How does a small protein grip a surface where greasy side chains sit among charges and hydroxyl groups? It has to cover the former without stranding the latter away from water. That is the problem posed by this site on a DprA winged helix domain-containing protein from Bacteroidales.

Target: MNYANLDRLKILDYLERCGNEASVIDIITYSGAEKLRVYSLITKMELNGEIKVLERTSFGAPTYVKII

Starting minibinder, 94 residues: MKRIKEFEVKPGENLQYPLDKDNIYLIVDVWDEDDDETLFLAINLKTGEMKAKVYKASKGDGEVYLEFGNYKVHAKVKKEKDGVKVKVEVYEKQ

Structure prediction before any mutation:
């Protein structure tokens, strides 16, 4: 069982329930995906064109995302 | 500069290594299903600082360097018959 694939599905399912966009803190809090894996999965999905990062901290971490 | 950790990441593994107790993590994610890509991600959860690099082993064996705060990460990436293997060394600045 690949935990990253399970957490990817949890993130996408949560986003869909929220209208295809949400804050990263809400994803961490409510999706059921592991906190640090949320950051790596958001980064991978952004690179693959599956999501767009709409907001970031001034130091680079994503804070708000949407499904493309 | 002092080497504080050394580890290996196998194909398909995701490693989360704390550089600081609760704040700074190194994530090394070896994608055995993609074009032999490895994600190197450092994040400070307290400040929101994040740096990421991707290495594609399809262009051959190589090395990755990532600096983050007081830490330096040096990784050696090799494509082997079983997939991509990554050896990681972490150093802390004095």
């Amino acid at each position: 069982m690949n935990y990253a694939n399970l957490d990817r599905l949890k993130i996408l399912d949560y986003l869909e329930r929220c209208g295809n966009e949400a804050s990263v803190i809400d994803i961490i809090t409510y999706s059921g995906a592991e906190k640090l894996r949320v950051y790596s999965l958001i980064t991978k999905m952004e690179l693959n064109g599956e999501i767009k990062v709409l907001e970031r901290t001034s130091f680079g971490a994503p804070t708000y995302v949407k499904i493309i | 500069m002092k080497r504080i950790k050394e580890f290996e990441v196998k194909p398909g593994e995701n490693l989360q290594y704390p550089l600081d107790k609760d704040n700074i993590y190194l994530i090394v994610d070896v994608w055995d299903e993609d074009d032999d890509e490895t994600l190197f991600l450092a994040i400070n959860l307290k400040t929101g600082e994040m740096k990421a690099k991707v290495y594609k082993a399809s262009k051959g064996d190589g090395e990755v360097y990532l600096e983050f705060g007081n830490y330096k990460v040096h990784a050696k990436v090799k494509k082997e018959k079983d997939g991509v293997k990554v050896k990681v060394e972490v150093y802390e600045k004095q």

All structures and binding outcomes here are computed, and none has been tested by experiment. Each step mutates the best design so far, called the parent.

## Step 1: L45Q/E49L

Q: Is L45Q/E49L likely to make the binder stickier?

A: No, likely less sticky. The parent's Leu45 rests against target Lys35, Leu36 and Tyr39, and its Glu49 against target Phe59. The variant cannot be placed reliably, but polar glutamine may suit that greasy patch poorly.

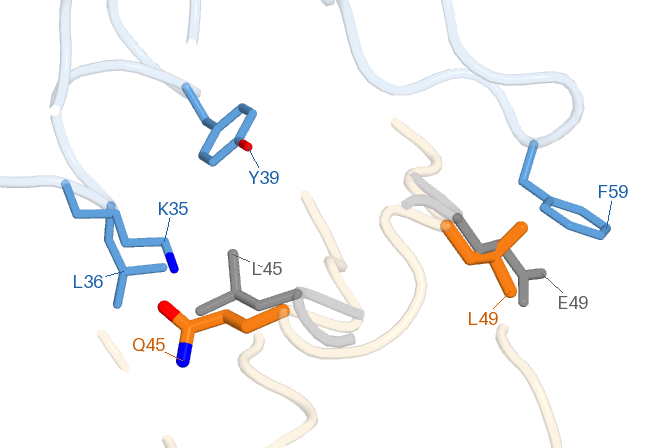
L45Q/E49L, with old side chains gray, new ones orange, and target Lys35, Leu36, Tyr39 and Phe59 blue. Dashes in these pictures mark polar contacts in a single prediction; the text counts only contacts that most of the models share.

## Step 2: Q16H/M50V

Q: Should Q16H/M50V count as a gain in binding?

A: No, it loses heavily in predicted binding, leaving no dependable pose. Binder Gln16 hydrogen-bonds to target Glu34, while binder Met50 lies against target Ala61 and Pro62. Histidine and the shorter valine may fail to reproduce these contacts.

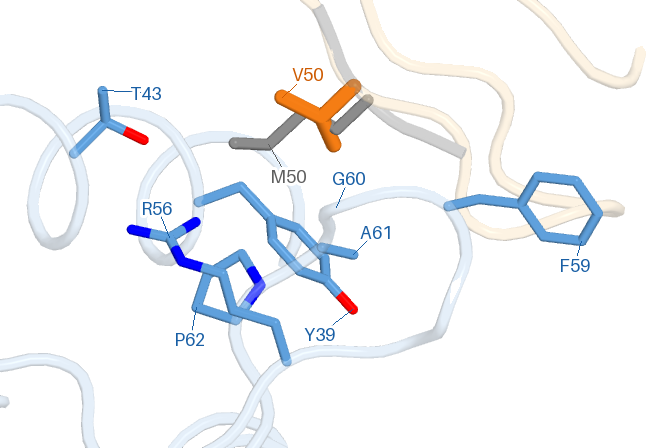
M50V beside target Tyr39, Phe59, Ala61 and Pro62.

## Step 3: L39D/E49K

Q: What word sums up the predicted effect of L39D/E49K?

A: Decline, and a steep one. Binder Leu39 covers target Ser40 and Thr43, where burying an aspartate could be costly. With no trustworthy pose, and lysine also arriving beside target Phe59, the cause stays uncertain.

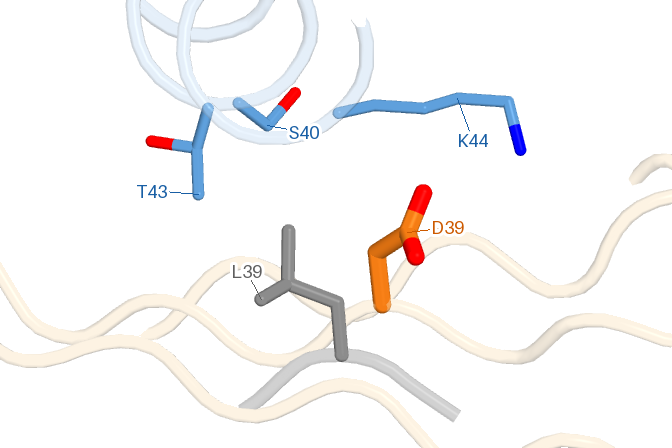
L39D near target Ser40, Thr43 and Lys44.

## Step 4: N14Y/Q16E/W31Y

Q: Does N14Y/Q16E/W31Y give better predicted affinity than the parent?

A: No, about equal, so the parent stays. Binder Tyr14 settles against target Arg37, but binder Glu16 trades a hydrogen bond to target Glu34 for an encounter between like charges. Binder Tyr31 only grazes target Lys44, where tryptophan made fuller contact. Gains and losses may cancel.

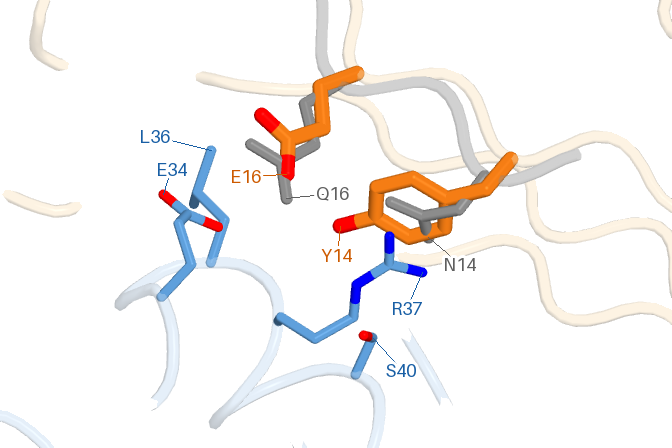
Q16E and N14Y with target Glu34, Leu36 and Arg37.

## Step 5: Q16E/L41I/T47I

Q: Is Q16E/L41I/T47I likely to stick better?

A: No, likely far worse. In the parent, Gln16 bonds to target Glu34, Leu41 covers target Ser40 and Thr43, and Thr47 just brushes target Phe59. The variant yields no reliable complex to show which mutation matters.

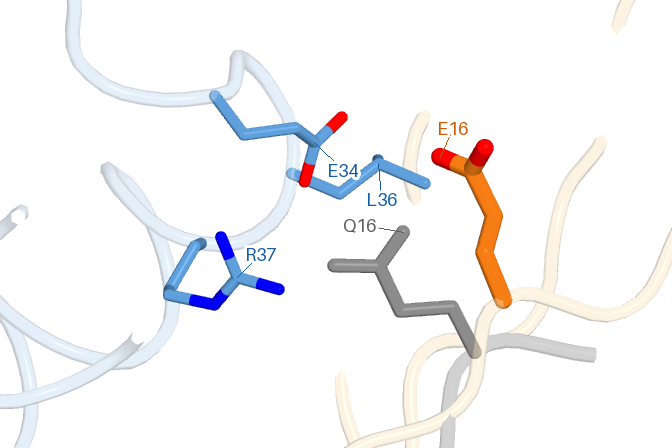
Q16E laid onto the parent's pose, near target Glu34, Leu36 and Arg37.

## Step 6: I27F/L41I/L45V/M50G

Q: Is I27F/L41I/L45V/M50G a gain-of-binding variant?

A: No, predicted binding falls sharply, and its placement is uncertain. All the replaced side chains touch the target. Trimming binder Leu45 and Met50 plausibly uncovers target Tyr39 and Pro62, while phenylalanine may crowd target Leu36.

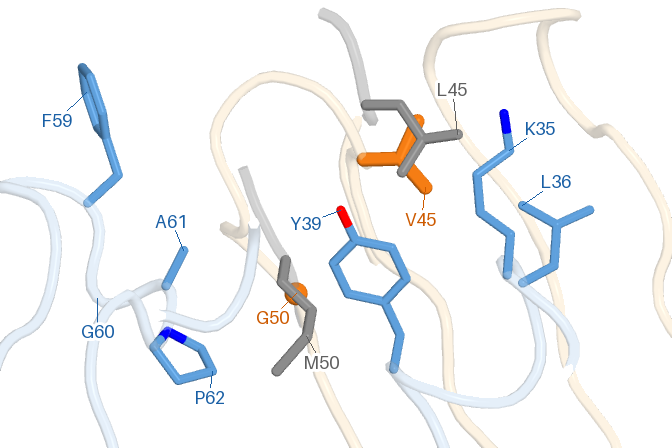
M50G and L45V with target Leu36, Tyr39, Phe59 and Pro62.

## Step 7: W31Y/V54L

Q: What does W31Y/V54L bring to predicted binding?

A: Improvement, making this the new parent. Binder Tyr31 reaches target Leu41 as well as Lys44, and binder Leu54 keeps valine's contact with target Leu47. Elsewhere, binder Asp29 gains a hydrogen bond to target Ser40, and binder Glu37 a salt bridge to target Lys44. Better polar pairing may explain the gain, though neither mutation can claim it alone.

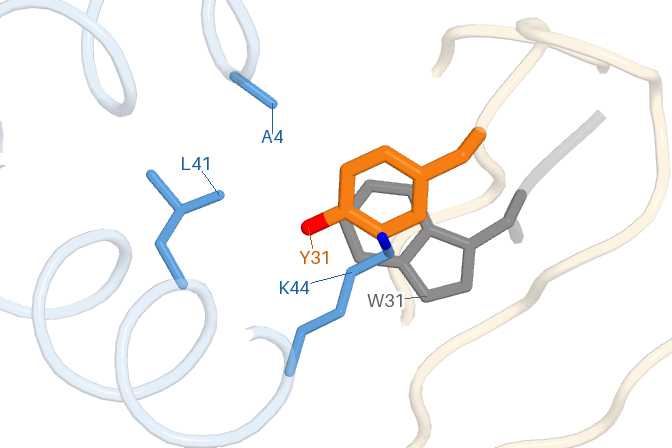
W31Y beside target Ala4, Leu41 and Lys44.

## Step 8: M1Q/N14Y/L41I

Q: Does M1Q/N14Y/L41I beat the parent's predicted affinity?

A: Yes, and all three mutations carry forward. Where binder Asn14 hardly reached the target, Tyr14 hydrogen-bonds to target Glu34 and lies along Leu36 and Arg37, a plausible use of both hydroxyl and ring. Binder Asp29 adds a salt bridge to target Arg37. Binder Ile41 keeps leucine's contacts, and position 1 makes no lasting ones.

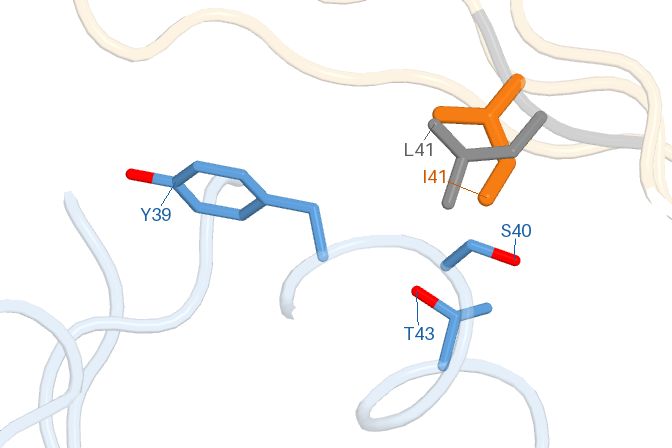
L41I facing target Tyr39, Ser40 and Thr43.

## Step 9: T47I/E67D

Q: Is T47I/E67D likely to add stickiness?

A: No, it is likely much less sticky, with no convincing pose. The contacts do not explain this, since binder Thr47 only skims target Phe59 and binder Glu67 has no steady partner. T47I does recur from step 5.

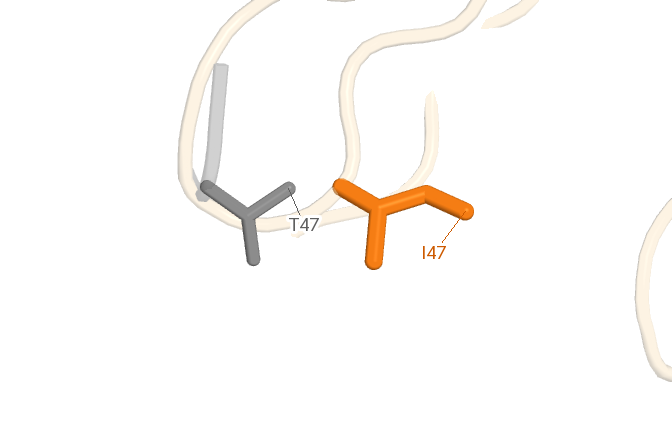
T47I laid onto the parent's pose, with no target residue close enough to draw.

## Step 10: Q16M/D35S/I41M/I43Q

Q: Should we expect Q16M/D35S/I41M/I43Q to gain binding?

A: No, a large loss is predicted. Binder position 35 exchanges its salt bridge with target Lys44 for a hydrogen bond. Binder Met41 leaves target Ser40 and Thr43 for Tyr39, which also meets the newly polar binder Gln43. Any of these could hurt, while binder Met16 retains contact with target Leu36.

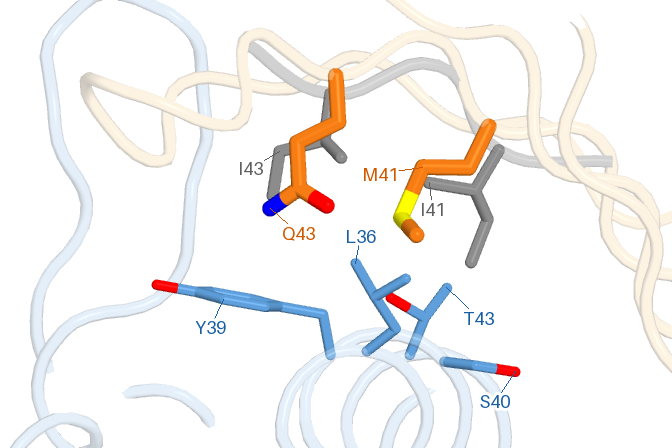
I41M and I43Q with target Leu36, Tyr39, Ser40 and Thr43.

## Step 11: Y31W/I41M/G48A

Q: Which word describes the modelled effect of Y31W/I41M/G48A?

A: Decline, by a wide margin. Binder Trp31 loses tyrosine's contacts with target Asn2 and Leu41, and binder Met41 again shifts to target Tyr39. Binder Ala48 gives up glycine's backbone hydrogen bonds to target Thr57 and Ala61, perhaps because alanine resists the required backbone shape.

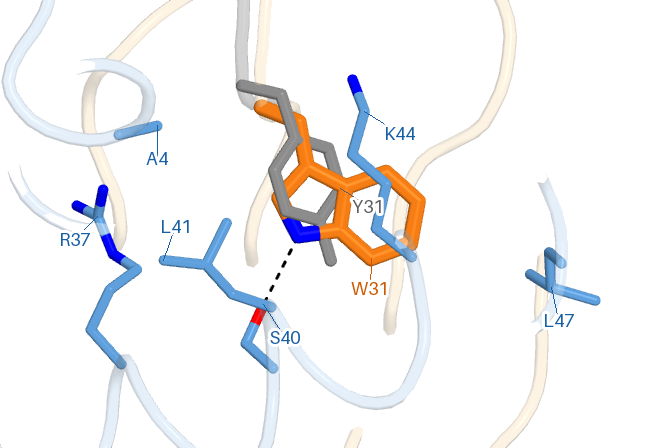
Y31W among target Ser40, Leu41 and Lys44.

## Step 12: L15S/Y31F/I43V

Q: Does L15S/Y31F/I43V raise predicted affinity?

A: No, it is about equal, and the parent stays. Binder Phe31 lacks tyrosine's hydrogen bonds but nestles against target Ala4, Ser40, Leu41 and Lys44, suggesting that the ring matters more than the hydroxyl. Binder Val43 nearly loses target Tyr39, which binder Leu45 picks up. Position 15 stays uninvolved.

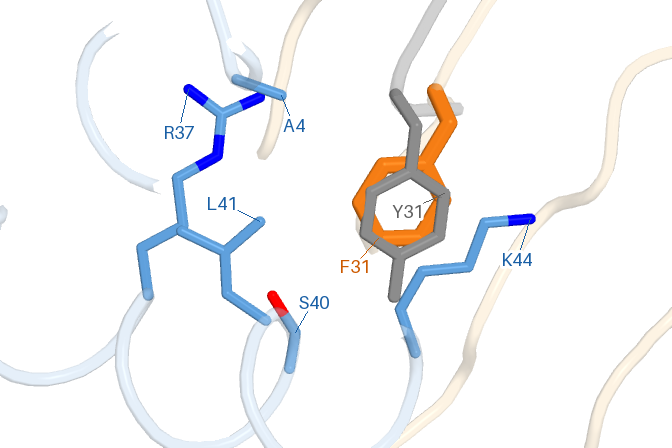
Y31F among target Ala4, Ser40, Leu41 and Lys44.

## Step 13: G12Y/D29R/T47V/E49G

Q: Is G12Y/D29R/T47V/E49G likely to be stickier?

A: No, likely far less sticky, without a credible pose. Binder Asp29 pairs with target Arg37, so arginine there would probably be repelled. Binder Gly12 bonds through its backbone to target Ala4 and Arg37, an approach tyrosine could block. The mutations near target Phe59 may also contribute.

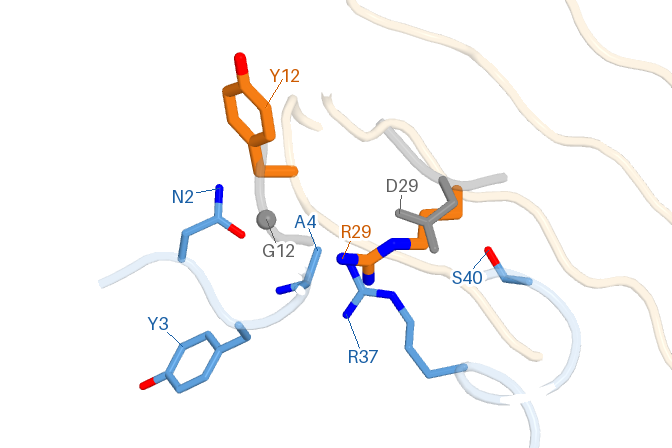
D29R and G12Y laid onto the parent's pose, near target Ala4, Arg37 and Ser40.

## Step 14: G12Q/D35W/T47I

Q: Does G12Q/D35W/T47I qualify as a binding gain?

A: No, predicted binding drops steeply, and no reliable arrangement emerges. The binder again loses Gly12 and Thr47, along with the Asp35 charge that pairs with target Lys44. Each is a plausible cause.

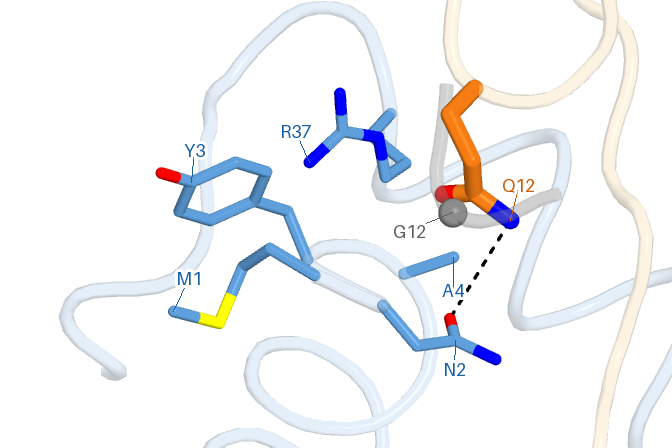
G12Q near target Asn2, Tyr3, Ala4 and Arg37.

## Step 15: K5E/Q16E/L66F/E67D

Q: What is the predicted result of K5E/Q16E/L66F/E67D?

A: Improvement, so it becomes the parent. Only binder position 16 touches the target steadily among those mutated, meeting target Leu36 before and after. Binder Glu13 gains a backbone hydrogen bond to target Arg37, while binder Tyr14 loses its bond to target Glu34. These contacts explain little, though extra negative charge may suit the site's lysines and arginine.

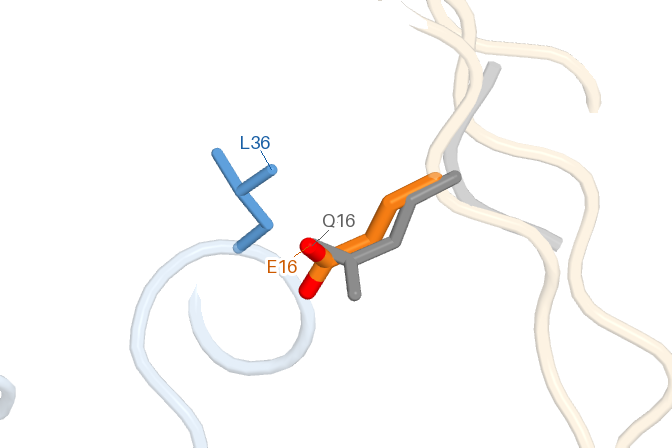
Q16E against target Leu36.

## Step 16: Y25F/Y31D/D35Y/E37R

Q: Does Y25F/Y31D/D35Y/E37R offer better predicted affinity?

A: No, far poorer, and the pose is unresolved. The parent surrounds target Lys44 with its Tyr31 ring and salt bridges from its Asp35 and Glu37. Dismantling that cluster probably matters more than removing binder Tyr25's hydroxyl near target Leu36.

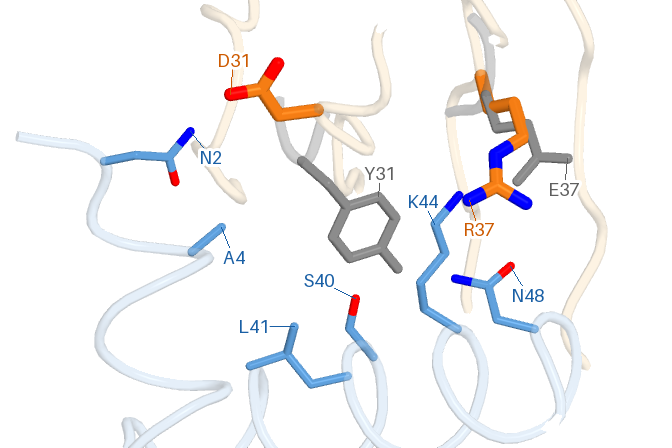
Y31D and E37R laid onto the parent's pose, near target Ser40, Leu41 and Lys44.

## What this target wants

The best design comes from step 15 and is predicted to bind far better than the start. It carries M1Q/K5E/N14Y/Q16E/W31Y/L41I/V54L/L66F/E67D.

Final sequence: QKRIEEFEVKPGEYLEYPLDKDNIYLIVDVYDEDDDETLFIAINLKTGEMKAKLYKASKGDGEVYFDFGNYKVHAKVKKEKDGVKVKVEVYEKQ

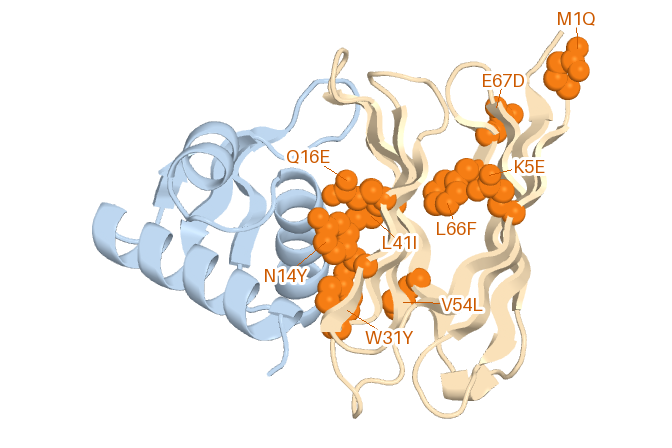
The final complex, with the target pale blue, the binder pale orange and the mutated side chains as orange spheres.

Because mutations always come in groups, lessons about single positions are inferences. The predictions favor acids facing the target's positive charges: binder Asp29 for target Arg37, and binder Asp35 and Glu37 for target Lys44. They also favor rings beside those pairs, with tyrosine at binder position 14 and tyrosine or phenylalanine at 31.

Along the target helix bearing Leu36, Tyr39, Ser40 and Thr43, they favor hydrophobic cover from binder Tyr25, Ile27, Leu39, Ile41, Ile43 and Leu45. Binder Gly48 and Met50 secure the target loop from Thr57 to Pro62 through backbone hydrogen bonds and methionine's long side chain.

Variants fare poorly when they put polar residues in that hydrophobic stretch or methionine at binder position 41, remove the paired acids, shorten binder Met50, or enlarge binder Gly12 or Gly48. The predictions also favor keeping binder Thr47 despite its slight contact: every variant replacing it does far worse, even though its companion mutations in steps 5 and 9 all appear in the best design.